Q: The target is an Hpt domain-containing protein from Chitinibacteraceae: MGVEQDALRPALLDAELASVERALTEVRMQIGMDLRAELLGAFLPLLQETMQRLPVALAAGEAEQAVRYAHKLKGAALQLGAGQLADGCRQIEAAARGGLLDTAAAALPRVLQLGHGLLSRLKSQ

The starting binder is a nanobody, numbered sequentially along its chain: QVQLVESGGGLVQAGDSLRLSCAASGLTDGLEFMGWFRQAPGREREFVASINDSGFTIYGTDSVKGRFAISRDNAKNTMYLQMNSLKPEDTAVYYCAAARDLRSVLDYDYWGQGTQVTVSS

Structure prediction before any mutation:
């Protein structure tokens, strides 16, 4: 989109990916089980569905649906170590719970950009 | 302070089913993450499955996927593990775990005392 807001900041997406990889490594080191396929297998479909449906719910004024999508993705993102994505989801969730749908919609572009970036980078592995 | 109590364990034969329950009580507000772990004698603790308050689920290994189903009733603060087609290798003490904030699948704050599941061949 515009140069002013190029949310595809390579360093930010790279940092988010590194955090996810650290979380996957930590699980493997602590329990001796490689859960990469299981965690990504659960996470990536949820991420894809949320990227498709959350914008629609916000545009339709469906606050309860937006809360559910944002909350669900936030929880999954935390389990994967995707802290930046989780923070964006938390902002949308809080705004939507308060009925502030314009505020929630303003936070959406960052979530979509991080989410699509993660989808692209984690699917190709 | 949260207390977790597992129930539903027992002695069964291979191929049988069991349903485990984990009831949370105390200060349960914001208890977003719950999970099941198991430990057989002389072995390391093994992750079985987890669920958050939105129903997002993760299963441990292929050996449990398709046979076990985790679920959760948020109104009752209770988590369940339906275990079908049980095998002798599923014999273990099963532990319930819960957390308000979770950085990884192992980062749980509260643990139950465990319930024994024994599967005879």
């Amino acid at each position: 989109m515009g140069v002013e807001q190029d949310a595809l900041r390579p360093a930010l997406l790279d940092a988010e990916l590194a955090s996810v990889e650290r979380a996957l490594t930590e699980v493997r080191m602590q329990i001796g089980m490689d859960l990469r396929a299981e965690l990504l297998g659960a996470f990536l479909p949820l991420l894809q569905e949320t990227m498709q449906r959350l914008p629609v719910a916000l545009a339709a004024g469906e606050a309860e649906q937006a809360v559910r999508y944002a909350h669900k993705l936030k929880g999954a993102a935390l389990q994967l170590g995707a802290g930046q994505l989780a923070d964006g989801c938390r902002q949308i969730e809080a705004a939507a719970r308060g009925g502030l749908l314009d505020t929630a919609a303003a936070a959406l572009p960052r979530v979509l950009q991080l989410g699509h970036g993660l989808l692209s980078r984690l699917k190709s592995q | 302070q949260v207390q977790l109590v597992e129930s539903g364990g027992g002695l069964v034969q291979a191929g049988d089913s069991l349903r485990l329950s984990c009831a949370a009580s105390g200060l349960t507000d914001g208890l977003e993450f719950m999970g099941w772990f198991r430990q057989a004698p002389g072995r390391e603790r093994e992750f079985v499955a987890s669920i958050n308050d939105s129903g997002f689920t993760i299963y441990g290994t292929d050996s449990v996927k398709g046979r076990f189903a985790i679920s959760r009733d948020n109104a009752k603060n209770t988590m369940y593990l339906q275990m079908n087609s049980l095998k002798p290798e599923d014999t273990a003490v099963y532990y319930c775990a819960a957390a308000r904030d979770l950085r990884s699948v192992l980062d749980y704050d509260y643990w139950g005392q465990g319930t024994q599941v024994t599967v005879s061949s």

A: All structures and binding effects here come from computation rather than measurement.

Q: What does E32I do in the binder's CDR1?

A: Glu32 only grazes the target's His71 and Lys74. The mutant is predicted to bind far worse. It has no reliable pose, so contacts cannot explain the result, though losing a negative charge near Lys74 may contribute.

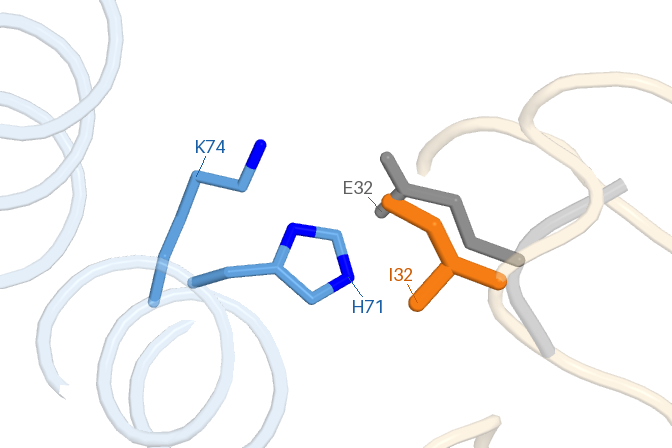
E32I beside target His71 and Lys74, with the old side chain gray, the new one orange and target residues blue. Dashes in these pictures mark polar contacts in a single prediction; a bond that most other predictions lack is treated as absent in the text.

Q: What about S104E in CDR3?

A: Ser104 brushes the target's Val27 and Gln79. Predicted binding is essentially unchanged, so the parent sequence stays. Glu104 finds no lasting partner, which may be why its charge matters little.

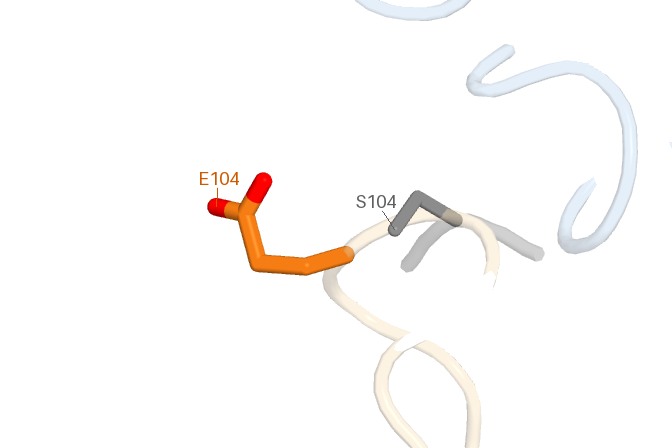
S104E, with the old binder laid onto the new pose.

Q: And Y59K in CDR2?

A: Tyr59 makes marginal contact with the target's Glu38. The substitution is predicted to strengthen binding and joins the parent sequence. Lys59 itself only skims target Leu35, but the pose shifts: binder Phe47, Phe56 and Ile58 gain contact with target Ile31, Leu80 and Gln79, respectively, while framework contacts with target Met33 and Leu35 disappear. Binder Asp62 also no longer sits near Glu38, so reduced charge repulsion may help.

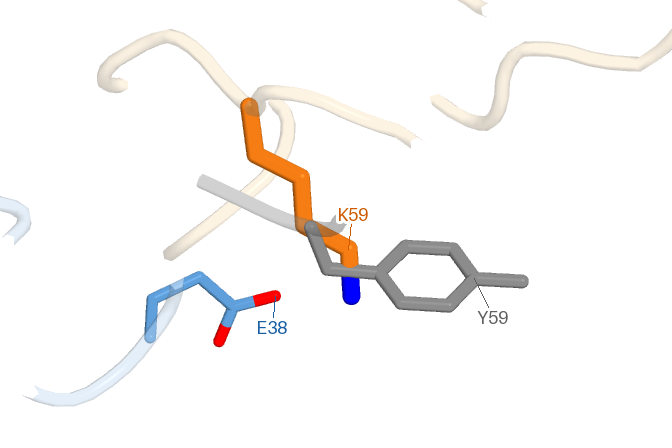
Y59K, shown with target Glu38.

Q: How does S54T fare?

A: Ser54, in CDR2, rests against the target's Lys72. The mutant is predicted to bind about as well and is not kept. Threonine makes the same contact, its extra methyl group apparently adding little.

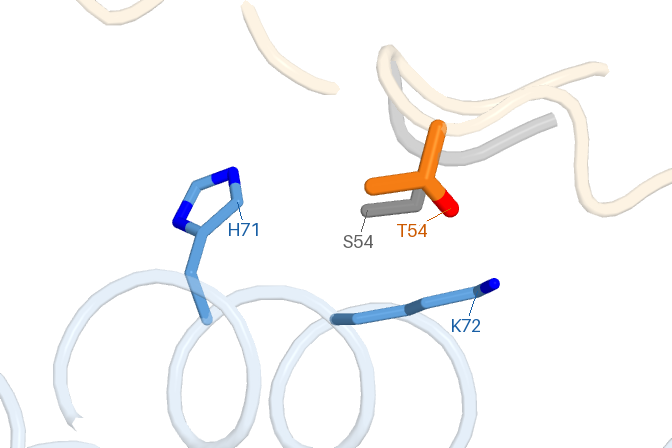
S54T, shown with target His71 and Lys72.

Q: What happens with L106V in CDR3?

A: Leu106 lies against the target's Gln30. This mutant is predicted to bind better and becomes the parent sequence. Val106 meets target Val27, Gln30 and Ile31, and the framework regains target Met33 and Leu35, although some other contacts are lost. The shorter, branched side chain may fit more closely against this helix.

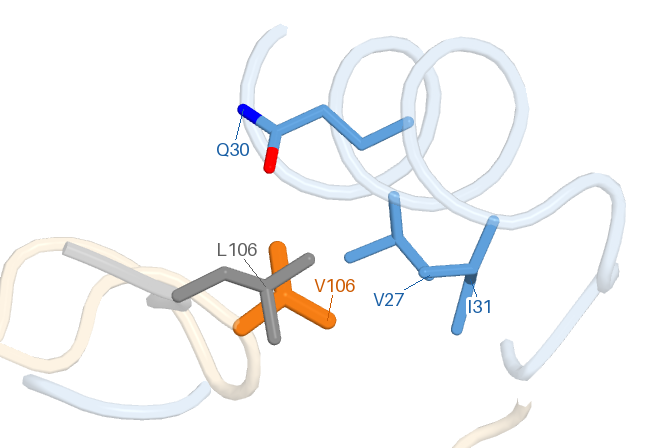
L106V, shown with target Val27, Gln30 and Ile31.

Q: And Y108D, further along CDR3?

A: Tyr108 lightly touches the target's Gln79. The substitution is predicted to weaken binding greatly. Asp108 holds no stable contact and the pose moves. Binder Glu32 loses a salt bridge that the parent sequence makes with target Lys74, and binder Phe33 leaves target Gly75 and Leu78. The tyrosine may support the loop's shape.

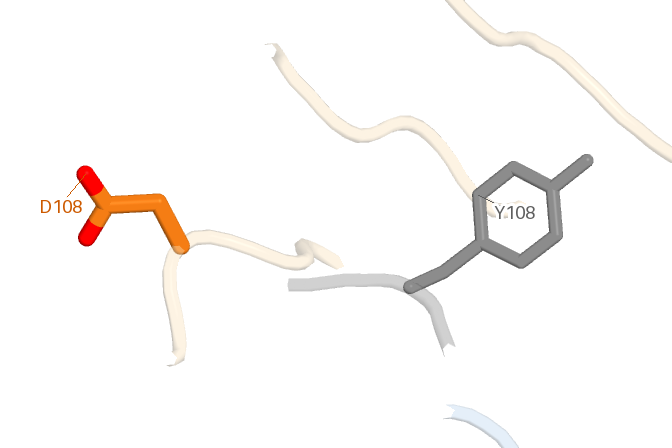
Y108D, with the old binder superimposed on the new pose.

Q: What does L102F do?

A: Leu102, in CDR3, sits against the target's Gln79. Phenylalanine is predicted to strengthen binding and is carried forward. It reaches target Leu78 as well as Gln79, suggesting that the broad ring covers this helical surface better. The pose also shifts, bringing binder Phe56 onto target Gln79 and Leu80, while binder Glu32 loses its salt bridge and Phe33 some of its packing.

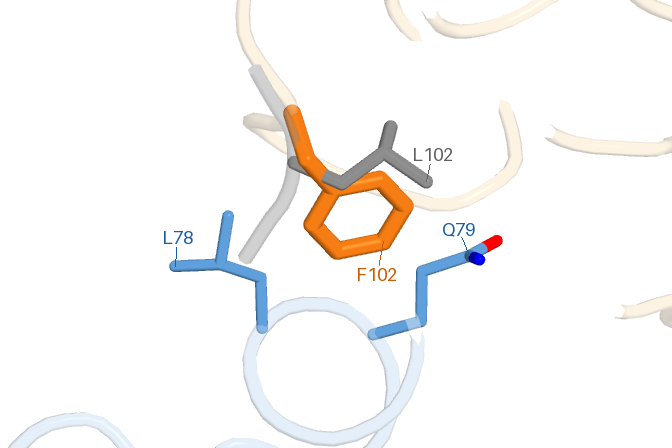
L102F, shown with target Leu78 and Gln79.

Q: How about S104N?

A: Ser104 now just grazes the target's Gln30. Much weaker binding is predicted. Asn104 brushes target Glu26 and Gln30, while binder Phe56, Lys59 and Val105 lose target Leu80, Glu38 and Gln30, respectively. Those losses may matter, but other contacts form, so the cause is uncertain.

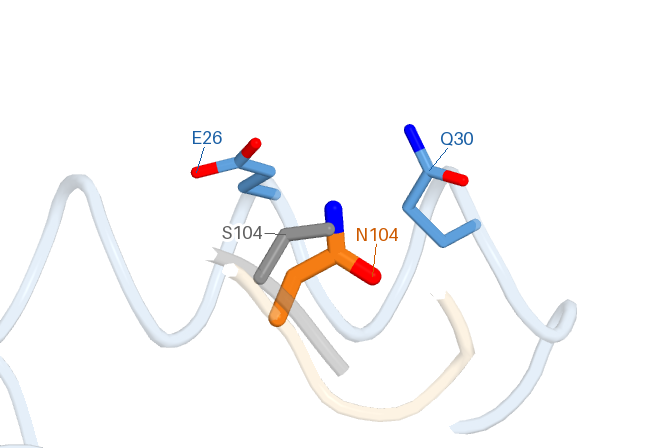
S104N, shown with target Glu26 and Gln30.

Q: And S104G?

A: This removes the serine side chain beside target Gln30. Predicted binding hardly changes, and serine stays. Gly104 has no persistent contact, suggesting that serine's light touch contributes little.

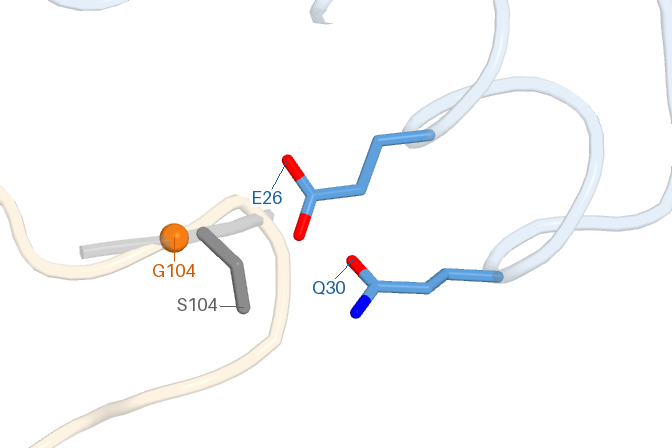
S104G, shown with target Glu26 and Gln30.

Q: What about S104Y?

A: Here the same serine near target Gln30 becomes aromatic. The mutant is predicted to bind much worse. Tyr104 reaches target Ala23, but the pose shifts, separating binder Ile58 from target Gln79 and binder Lys59 from target Glu38. The ring may displace the binder, though size alone cannot explain a position that tolerates glutamate and not asparagine.

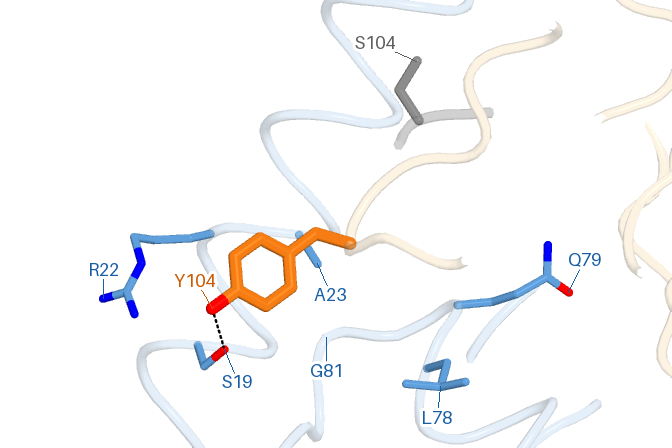
S104Y, with the old binder laid onto the new pose, shown with target Ser19, Arg22, Ala23, Leu78, Gln79 and Gly81.

Q: What happens with V106P?

A: Val106 contacts the target's Gln30 in the parent sequence. Proline is predicted to weaken binding sharply. No dependable pose emerges, so there are no contacts to interpret. Proline restricts the backbone and lacks an amide hydrogen, which could distort CDR3.

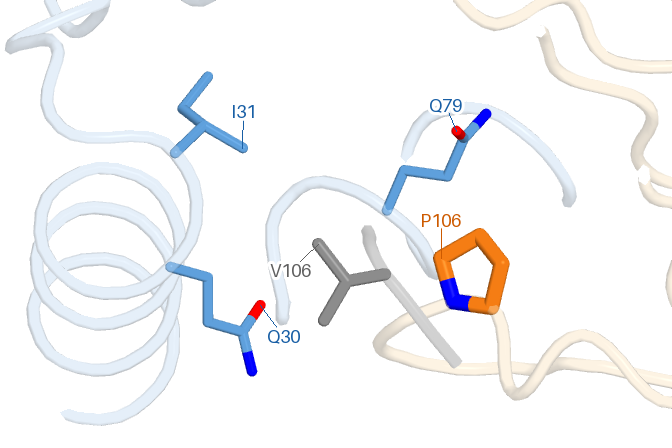
V106P, with the mutant laid onto the earlier design's pose, shown with target Gln30, Ile31 and Gln79.

Q: How does F33M in CDR1 fare?

A: Phe33 leans on the target's Gln79. The prediction is about level, so phenylalanine remains. Met33 keeps that contact in a shifted pose. Binder Asn52 gains a hydrogen bond to Gln79 while binder Phe56 and Ile58 leave it, so gains and losses may cancel.

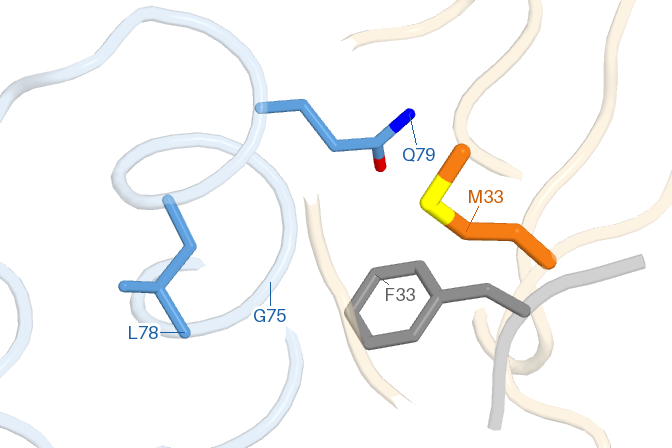
F33M, shown with target Gly75, Leu78 and Gln79.

Q: And K59L?

A: Lys59 now lies against the target's Glu38. This mutant is predicted to bind worse. Leu59 loses that contact and only skims target Ile31 and Leu35. A positive charge probably suits this acidic neighborhood better than leucine or tyrosine does, although other mutants lose the direct contact without penalty.

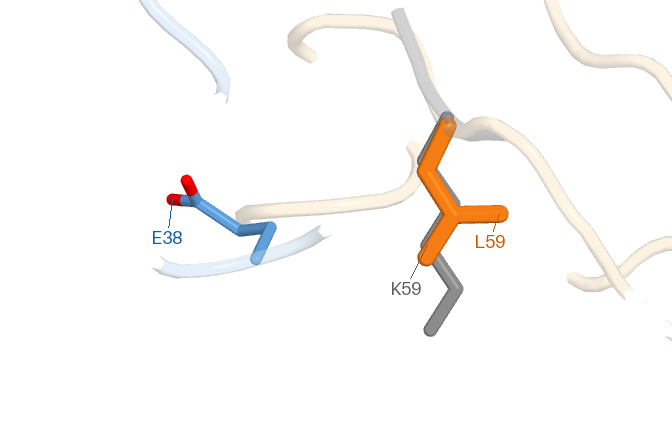
K59L, shown with target Glu38.

Q: What does F56M do in CDR2?

A: Phe56 nestles among the target's Ala42, Phe43, Ala76, Gln79 and Leu80. The substitution is predicted to weaken binding. Met56 retains only Ala42 and Ala76, so a slender, flexible chain seems to fill this largely hydrophobic patch between helices less well than a ring.

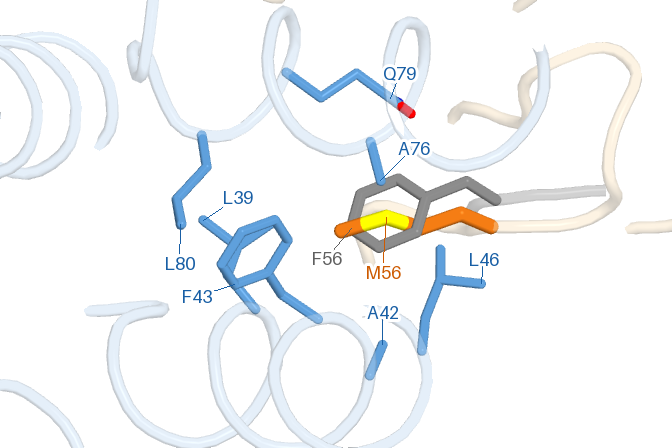
F56M, shown with target Leu39, Ala42, Phe43, Leu46, Ala76, Gln79 and Leu80.

Q: What about F33Y?

A: Phe33, again, rests on the target's Gln79. No appreciable change in binding is predicted, and the substitution is not kept. Tyr33 preserves the contact, with no evident benefit from its hydroxyl.

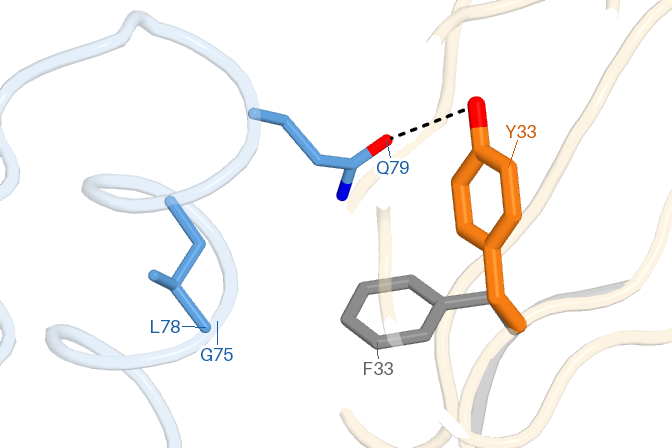
F33Y, shown with target Gly75, Leu78 and Gln79.

Q: Which design is best overall?

A: Y59K/L102F/V106 is the combination of side chains retained, written as substitutions Y59K/L102F/L106V. It has a confidently modelled interface and is predicted to bind far better than the start: QVQLVESGGGLVQAGDSLRLSCAASGLTDGLEFMGWFRQAPGREREFVASINDSGFTIKGTDSVKGRFAISRDNAKNTMYLQMNSLKPEDTAVYYCAAARDFRSVVDYDYWGQGTQVTVSS

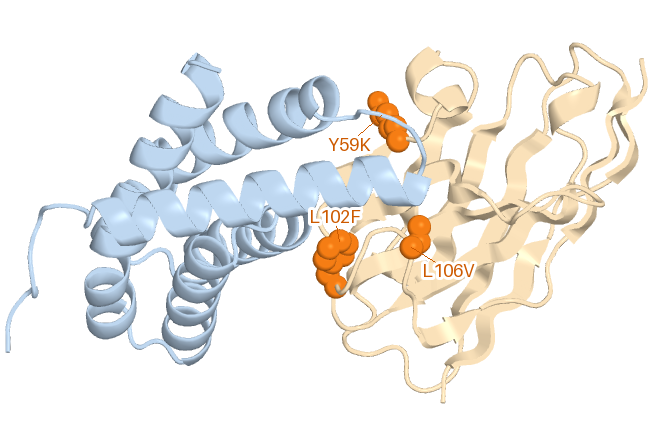
The final complex, with the target pale blue, the binder pale orange and side chains that differ from the start as orange spheres.

Q: What does this target want from a binder?

A: The predictions favor hydrophobic packing along its helices: an aromatic ring at binder position 56 against target Ala42, Phe43, Ala76, Gln79 and Leu80, another at 102 over target Leu78 and Gln79, and a compact valine at 106 by target Gln30. They also favor lysine at 59 near target Glu38. Binder Asp53 hydrogen-bonds to target His71, and binder Ile58 contacts target Leu39 and Gln79, but no mutant tests either.

Binder position 33 accepts phenylalanine, tyrosine or methionine, 54 accepts serine or threonine, and 104 accepts serine, glycine or glutamate. The predictions argue against methionine at 56 and leucine at 59, and more strongly against isoleucine at 32, asparagine or tyrosine at 104, proline at 106 and aspartate at 108, even though some of these positions scarcely reach the target.